# Designing a nanobody against a DUF5680 protein

The target is a DUF5680 domain-containing protein, possibly just one domain of it. Its binding site combines β-strands, a helical stretch and loops, with aromatic and charged side chains side by side.

Target sequence: MGSKPSSSGPAASYVGGGAVRPSSRPGSHDVGHDEGEWRYLDSYYGGTDFLGQEAVWRAGTPAWVMNYYGRILRPDLTDAATAGAVIKQSLSALYREGRFLGGFEHRVGRYRYIDASDGTVGSFTGLERILVDGIEVYRLDYHGGLVRA

Starting nanobody: EVQLVESGGGLVEAGGSLRLSCVASGLSSDFLRMAWFRQVPGQEREFVSHIFVIDGDTYYADSVKGRFTISRDNAKNAMYLQMNELKPDDTAVYYCAARRLLRRRRFVGDKLAFWGQGTQVTVSS

In silico complex, binder last:
Amino acid sequence: MGSKPSSSGPAASYVGGGAVRPSSRPGSHDVGHDEGEWRYLDSYYGGTDFLGQEAVWRAGTPAWVMNYYGRILRPDLTDAATAGAVIKQSLSALYREGRFLGGFEHRVGRYRYIDASDGTVGSFTGLERILVDGIEVYRLDYHGGLVRA
Amino acid sequence: EVQLVESGGGLVEAGGSLRLSCVASGLSSDFLRMAWFRQVPGQEREFVSHIFVIDGDTYYADSVKGRFTISRDNAKNAMYLQMNELKPDDTAVYYCAARRLLRRRRFVGDKLAFWGQGTQVTVSS
């Protein structure tokens, strides 16, 4: 196992999450990341229930976008923090499998995460759900794709 | 466990040609882009060429434009660099790189960029 050079441009290794950014619209929560000619922004409203958009720019031009709307459906059975932890663990597992879109399930304790989608990275729709003991407690609808002139 | 494996390097006389290959495993085909970089010992990695997976658009460094062609085979999850009219200045270790497209990044801690281990290209004068 040879060591990689530690420097140079857009190839640097980053973990997800990004950095908090100033609001782009009144009341938005913005998280972003810049790397060379690439810019990423996740801008959303809310907290427990939330609606937002992720966008990727290449050299100042939008290239890819995704809208999403997430909701806690059963606050008596889960909350935003618990659902968020399940989502984080489940999406990390999804990406370790090399997936981008759904067709994926993952179990975190008694929680079952299910992500189903149609289409391709260029044009897709999908639905994330979390179930506890067969009861749907969280739901997120998403769609997105390429942005071309 | 994403892995990129380059092949096709070797020794070639100036004016000759080589074709490099990069095969990705442990991923779907949904990279944002794949790229070739090269490095001469003691220098920083130099960009050579990109291919943008989502629209197929290609981009080349000025030093290789017109001589090198990047292409991709989505079915094999592979990328190629056809290098023609090679010059001694093209001598370097060539690296394949890929950048992932991730959804819901604020929930994800995974790497966005991956590198191969490199393949040596040596162009004799």

Numbering is sequential along each chain, not by an antibody scheme. All structures, and all gains, losses and neutral effects, are computational estimates rather than measurements. Each mutant is made from, and compared with, the best design so far: the incumbent. Replacements are always in the binder.

## Arg100→Asp + Leu101→Ala + Gly109→Arg

The predicted effect on affinity is strongly detrimental. In the incumbent's CDR3, Arg100 hydrogen-bonds to the backbone of target Tyr95 and Arg99, Leu101 nestles against target Trp64, Phe100 and Val121, and Gly109 only grazes the surface. The mutant cannot be placed reliably. Lost hydrogen bonds and hydrophobic contact are plausible causes, but the replacements cannot be judged separately.

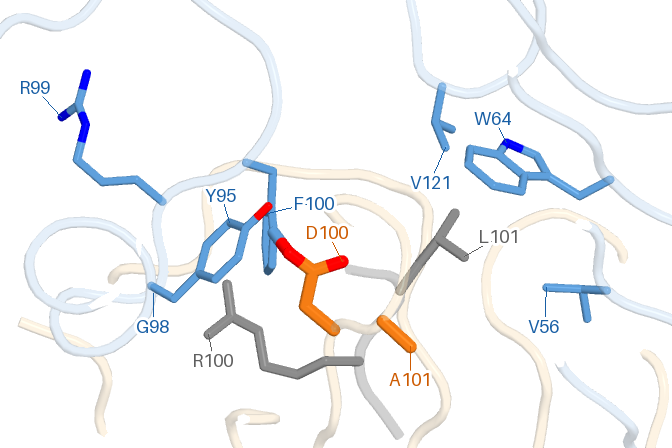
Leu101→Ala and Arg100→Asp near target Trp64, Tyr95 and Phe100, with old side chains gray, new ones orange and target residues blue. These views use one predicted model apiece and draw its polar contacts as dashes; a bond that most other predictions lack is treated as absent in the text.

## Arg103→Phe + Arg104→Val + Arg106→Gly

Predicted engagement of the target wanes sharply. These CDR3 arginines all form salt bridges: Arg103 with target Asp115 and Glu128, Arg104 with Glu128, and Arg106 with Asp42. No dependable binding mode emerges without them, suggesting that this acidic surface needs some positive charge opposite it.

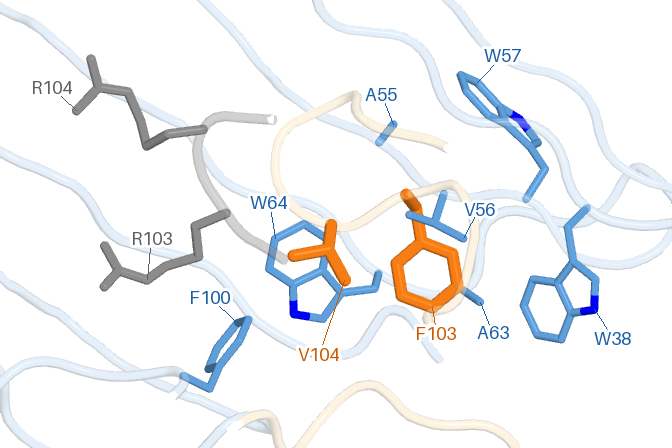
Arg103→Phe and Arg104→Val, laid onto the earlier design's pose, with target Trp38, Val56, Trp64 and Phe100.

## Asp110→Glu

With this replacement, the binder is expected to bind more strongly. Asp110 in CDR3 hardly reaches the target. Glu110 forms a salt bridge with target Arg96, rests against Ser92 and makes a backbone hydrogen bond with Gly16. One extra methylene apparently brings the same charge within range. This mutant becomes the incumbent.

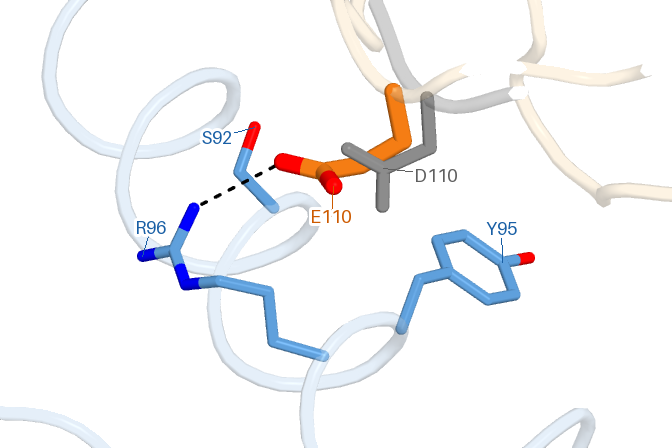
Asp110→Glu beside target Ser92, Tyr95 and Arg96.

## Phe52→Ile + Arg104→Tyr + Gly109→Ala

The modelled association is about as strong as the incumbent's. Tyr104 gives up the salt bridge to target Glu128, but keeps the backbone hydrogen bond to Glu54 and lies against Tyr68, Leu91 and Leu140. Ring packing may compensate for the charge. In CDR2, Ile52 still touches target Trp38 and Arg58, while Ala109 meets Val15. The incumbent stays.

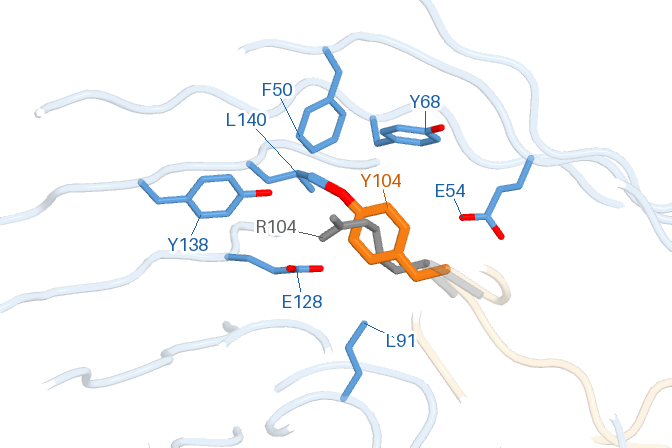
Arg104→Tyr among target Glu54, Tyr68, Leu91, Glu128 and Leu140.

## Phe52→Tyr + Leu102→Arg

As a result of this pair, much predicted affinity is lost. Binder Phe52 lies against target Trp38, Arg58 and Ala63, and Leu102 against Tyr95. Both replacements add polarity at packed positions, which may be costly, but the mutant's placement is too uncertain to tell.

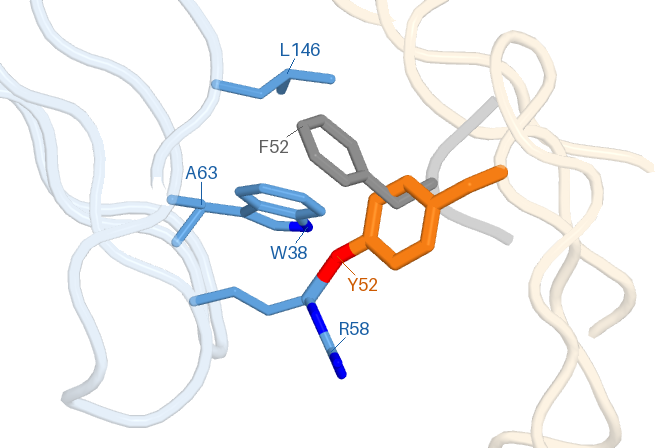
Phe52→Tyr near target Trp38, Arg58, Ala63 and Leu146.

## Asp30→Asn + Arg99→Phe + Arg105→Leu

The computed effect on affinity is beneficial. Asn30 in CDR1 gains contact with target Phe100. Phe99 lies against target Glu35, where arginine made a salt bridge. Leu105 keeps arginine's contact with target Tyr40 and forms backbone hydrogen bonds with Gly17 and Tyr40. Evidently not every CDR3 arginine needs its charge, although no single replacement can take the credit. All three are carried forward.

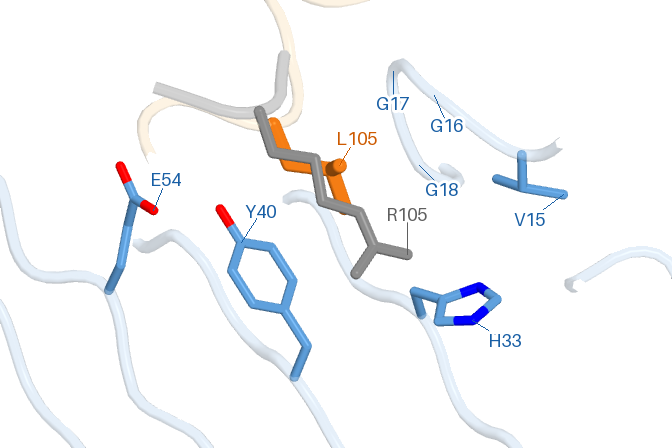
Arg105→Leu beside target Gly16, Gly17, His33 and Tyr40.

## Phe52→Leu + Leu102→Val + Arg104→Gly

Modelled engagement falls steeply. Gly104 keeps the backbone bond to target Glu54 but loses the Glu128 salt bridge and contact with Met66 and Leu91. Unlike tyrosine, it offers nothing in exchange. Leu52 only brushes target Trp38, Val102 still meets Tyr95, and the binder shifts position. Emptying position 104 is a plausible contributor.

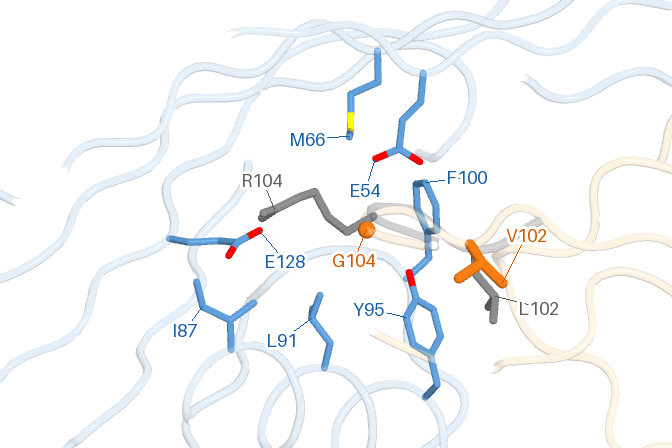
Arg104→Gly and Leu102→Val with target Glu54, Met66, Leu91, Tyr95 and Glu128.

## Leu102→Ile + Gly109→Ser + Glu110→Trp

Edited this way, the binder is predicted to bind far less strongly. Trp110 covers target Tyr95 and Arg96, but lacks glutamate's salt bridge to Arg96 and hydrogen bond to Ser92. Ile102 preserves the Tyr95 contact, and Ser109 remains peripheral. Bulk seems a poor substitute for these polar interactions, though the other replacements may contribute.

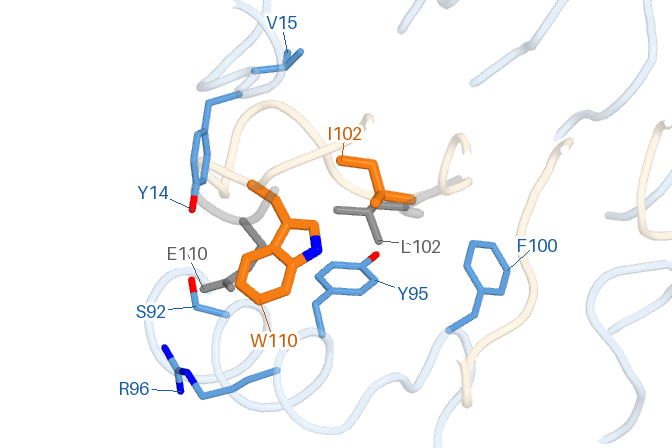
Glu110→Trp and Leu102→Ile near target Ser92, Tyr95 and Arg96.

## Phe52→Asn + Leu105→Tyr + Val108→Asn

The computed association is much weaker than the incumbent's. Asn52 loses target Trp38 and Arg58. Asn108 loses target Leu91 and the backbone bond to Gly17. Tyr105 keeps leucine's hydrogen bonds and touches more of the target, so the likelier cost lies in making two hydrophobic positions polar.

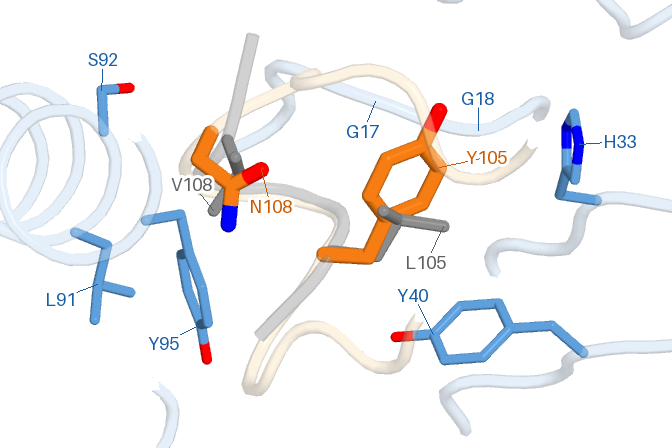
Leu105→Tyr and Val108→Asn with target Gly17, Tyr40, Leu91 and Tyr95.

## Ser28→Asn + Ala113→Gln

With these replacements, predicted affinity is lost. Position 28 in CDR1 stays marginal, while Gln113 in CDR3 gains a hydrogen bond to target Glu35. Elsewhere, binder Phe52 and Asp55 let go of target Arg58. A new hydrogen bond need not improve the interface as a whole.

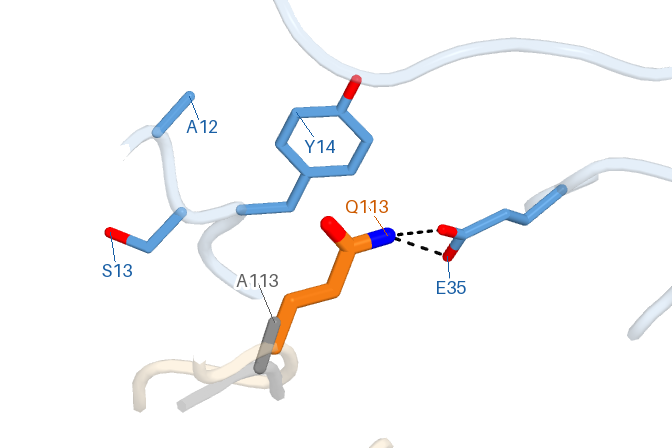
Ala113→Gln near target Tyr14 and Glu35.

## Phe31→Ile + Arg33→Asp

The expected effect on affinity is beneficial. Position 31 makes no lasting target contact before or after. Reversing the charge at CDR1 position 33 exchanges a salt bridge with target Glu35 for one with Arg58, and adds a hydrogen bond to Trp38. The binder shifts: Asp55 releases target Arg58, while framework Phe37 reaches target Gly36. The new pairing plausibly helps, though Ile31 could act indirectly. Both replacements join the incumbent.

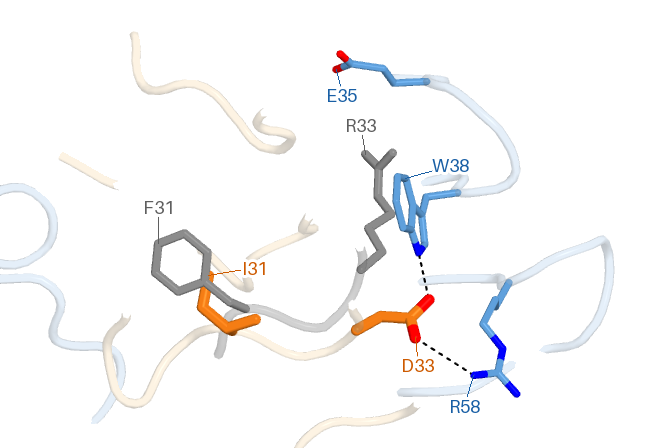
Arg33→Asp and Phe31→Ile with target Glu35, Trp38 and Arg58.

## Leu102→Tyr + Arg103→Gln

Predicted engagement drops markedly. Tyr102 still meets target Tyr95. Gln103 retains contact with target Met66, Phe100 and Tyr142, but loses the salt bridges to Asp115 and Glu128 and the hydrogen bond to the Phe100 backbone. A neutral amide probably cannot satisfy this acidic pocket, although the larger residue at 102 may also hurt.

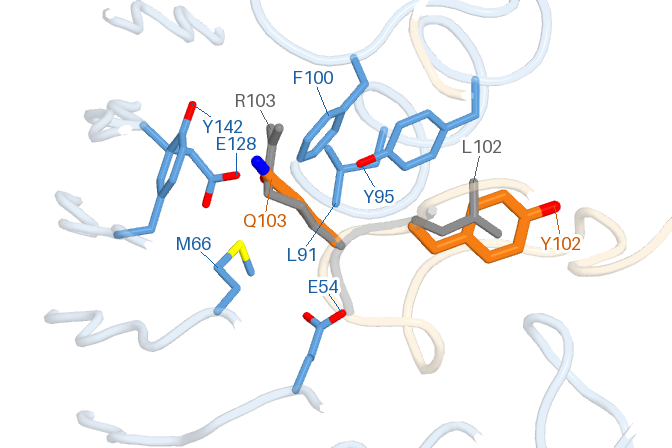
Arg103→Gln and Leu102→Tyr among target Met66, Tyr95, Phe100, Glu128 and Tyr142.

## Val53→Trp + Leu102→Val

This mutant is modelled to bind more strongly. Position 53 in CDR2 has no persistent target contact with either side chain, and Val102 touches target Tyr95 as leucine did. Nearby, binder Leu101 gains target Val56 and Arg104 gains Leu91, but the contacts offer no clear explanation. Val102 also appeared alongside Leu52 and Gly104, so those partners more likely caused that earlier loss. Trp53 and Val102 are kept.

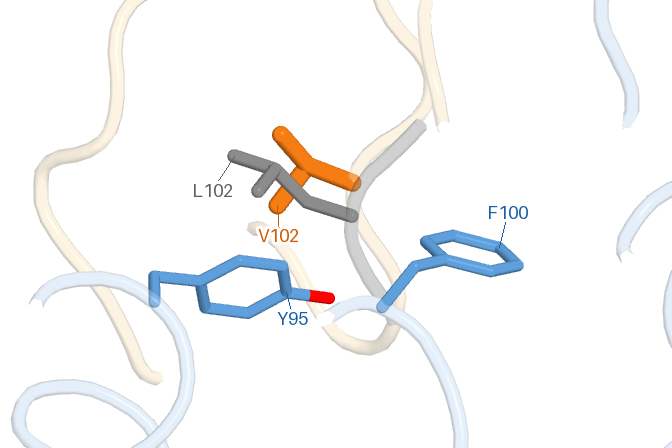
Leu102→Val beside target Tyr95 and Phe100.

## Asn30→Met + Arg103→Phe + Val108→His

The predicted association is far weaker than the incumbent's. Met30 spreads across target Tyr95, Gly98, Arg99 and Phe100. Phe103 adds contact with target Leu101 and Phe124 but forfeits arginine's salt bridges. His108 keeps target Leu91 and loses the backbone bond to Gly17. The extra packing apparently fails to repay the lost polar interactions.

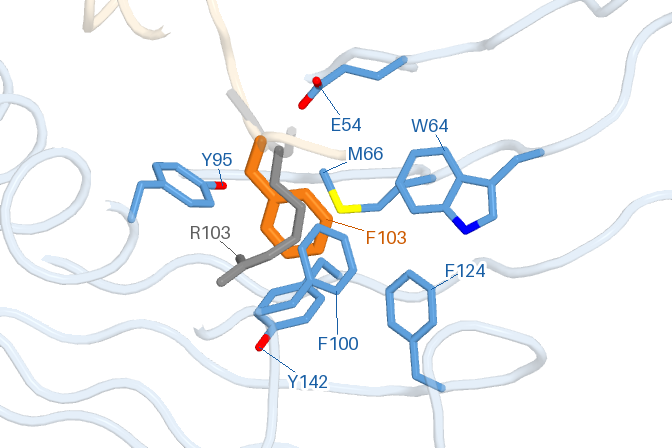
Arg103→Phe among target Trp64, Met66, Phe100, Phe124 and Tyr142.

## Arg103→Phe

From this replacement alone, computed affinity is lost. The ring fits among target Trp64, Met66, Phe100 and Tyr142, yet cannot pair with Asp115 and Glu128 or donate a hydrogen bond to the Phe100 backbone. Arginine presumably suits the pocket because it offers both a hydrocarbon stem and a charged tip. The loss is smaller than in the preceding mutant, implying that Met30, His108 or both added to the cost there.

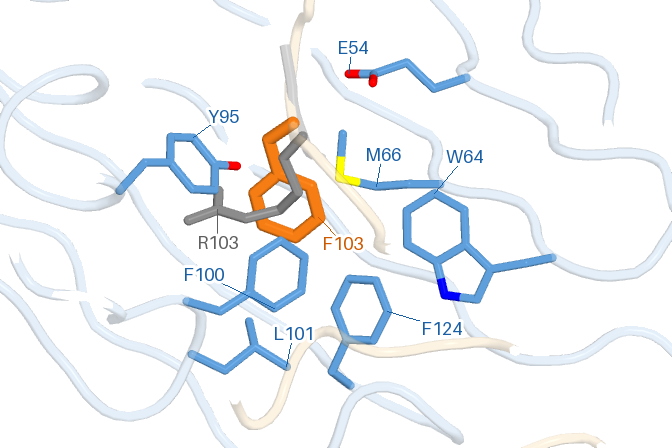
Arg103→Phe with target Trp64, Met66, Phe100, Leu101 and Phe124.

## Ala35→Ile + His50→Gln + Ala113→His

The predicted effect on affinity is detrimental. Binder Ala35 and Ala113 both touch target Trp38, and neither successor does. His113 hydrogen-bonds to target Glu35, while CDR2 position 50 goes from slight contact to nothing steady. Binder Asp33 also loses its salt bridge to target Arg58. Larger side chains may disturb the close fit around Trp38.

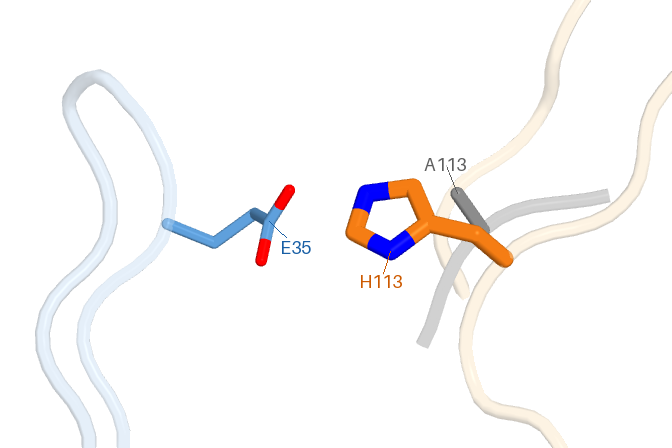
Ala113→His near target Glu35, with the old binder laid onto the new pose.

## The resulting design

The best design is the Val53→Trp + Leu102→Val mutant, which also carries Asp30→Asn, Phe31→Ile, Arg33→Asp, Arg99→Phe, Arg105→Leu and Asp110→Glu. It is predicted to bind far better than the starting nanobody, with a confidently modelled interface.

Final sequence: EVQLVESGGGLVEAGGSLRLSCVASGLSSNILDMAWFRQVPGQEREFVSHIFWIDGDTYYADSVKGRFTISRDNAKNAMYLQMNELKPDDTAVYYCAAFRLVRRLRFVGEKLAFWGQGTQVTVSS

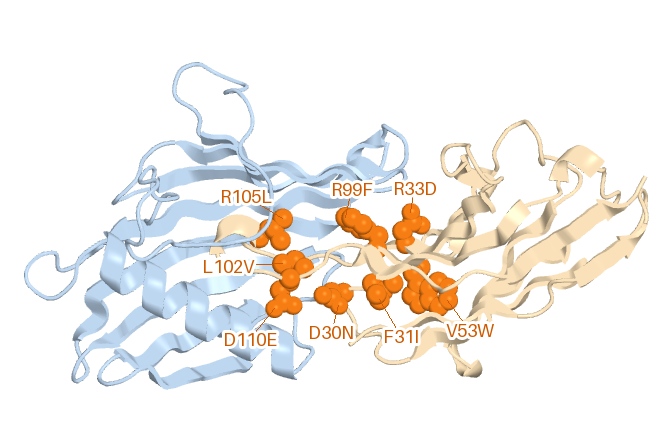
The final complex, with the target pale blue, the binder pale orange and side chains that differ from the start as orange spheres.

## What this target wants from a binder

The predictions favor a CDR3 that combines well-placed charge with hydrophobic packing. Arg103 has the clearest support, reaching target Asp115 and Glu128 through an aromatic pocket. Arg106 pairs with target Asp42, though it was never tested alone. Position 104 appears to need a large side chain, arginine or tyrosine. Glutamate is favored over aspartate at 110, although its salt bridge to target Arg96 does not persist in the final model.

Around these, the models favor nonpolar binder residues: Leu101 against target Trp64 and Phe100, Val102 against Tyr95, Leu105 against Tyr40, and Val108 against Leu91. Target Trp38 and Arg58 form another patch, served by binder Asp33, hydrophobic residues at 52 and 99, and small alanines at 35 and 113.

The predictions discourage neutralizing 103, stripping the side chain from 104, adding polarity at 52 or 108, and enlarging 35 or 113. Apart from the result at 103, these warnings rest on combined replacements and remain tentative.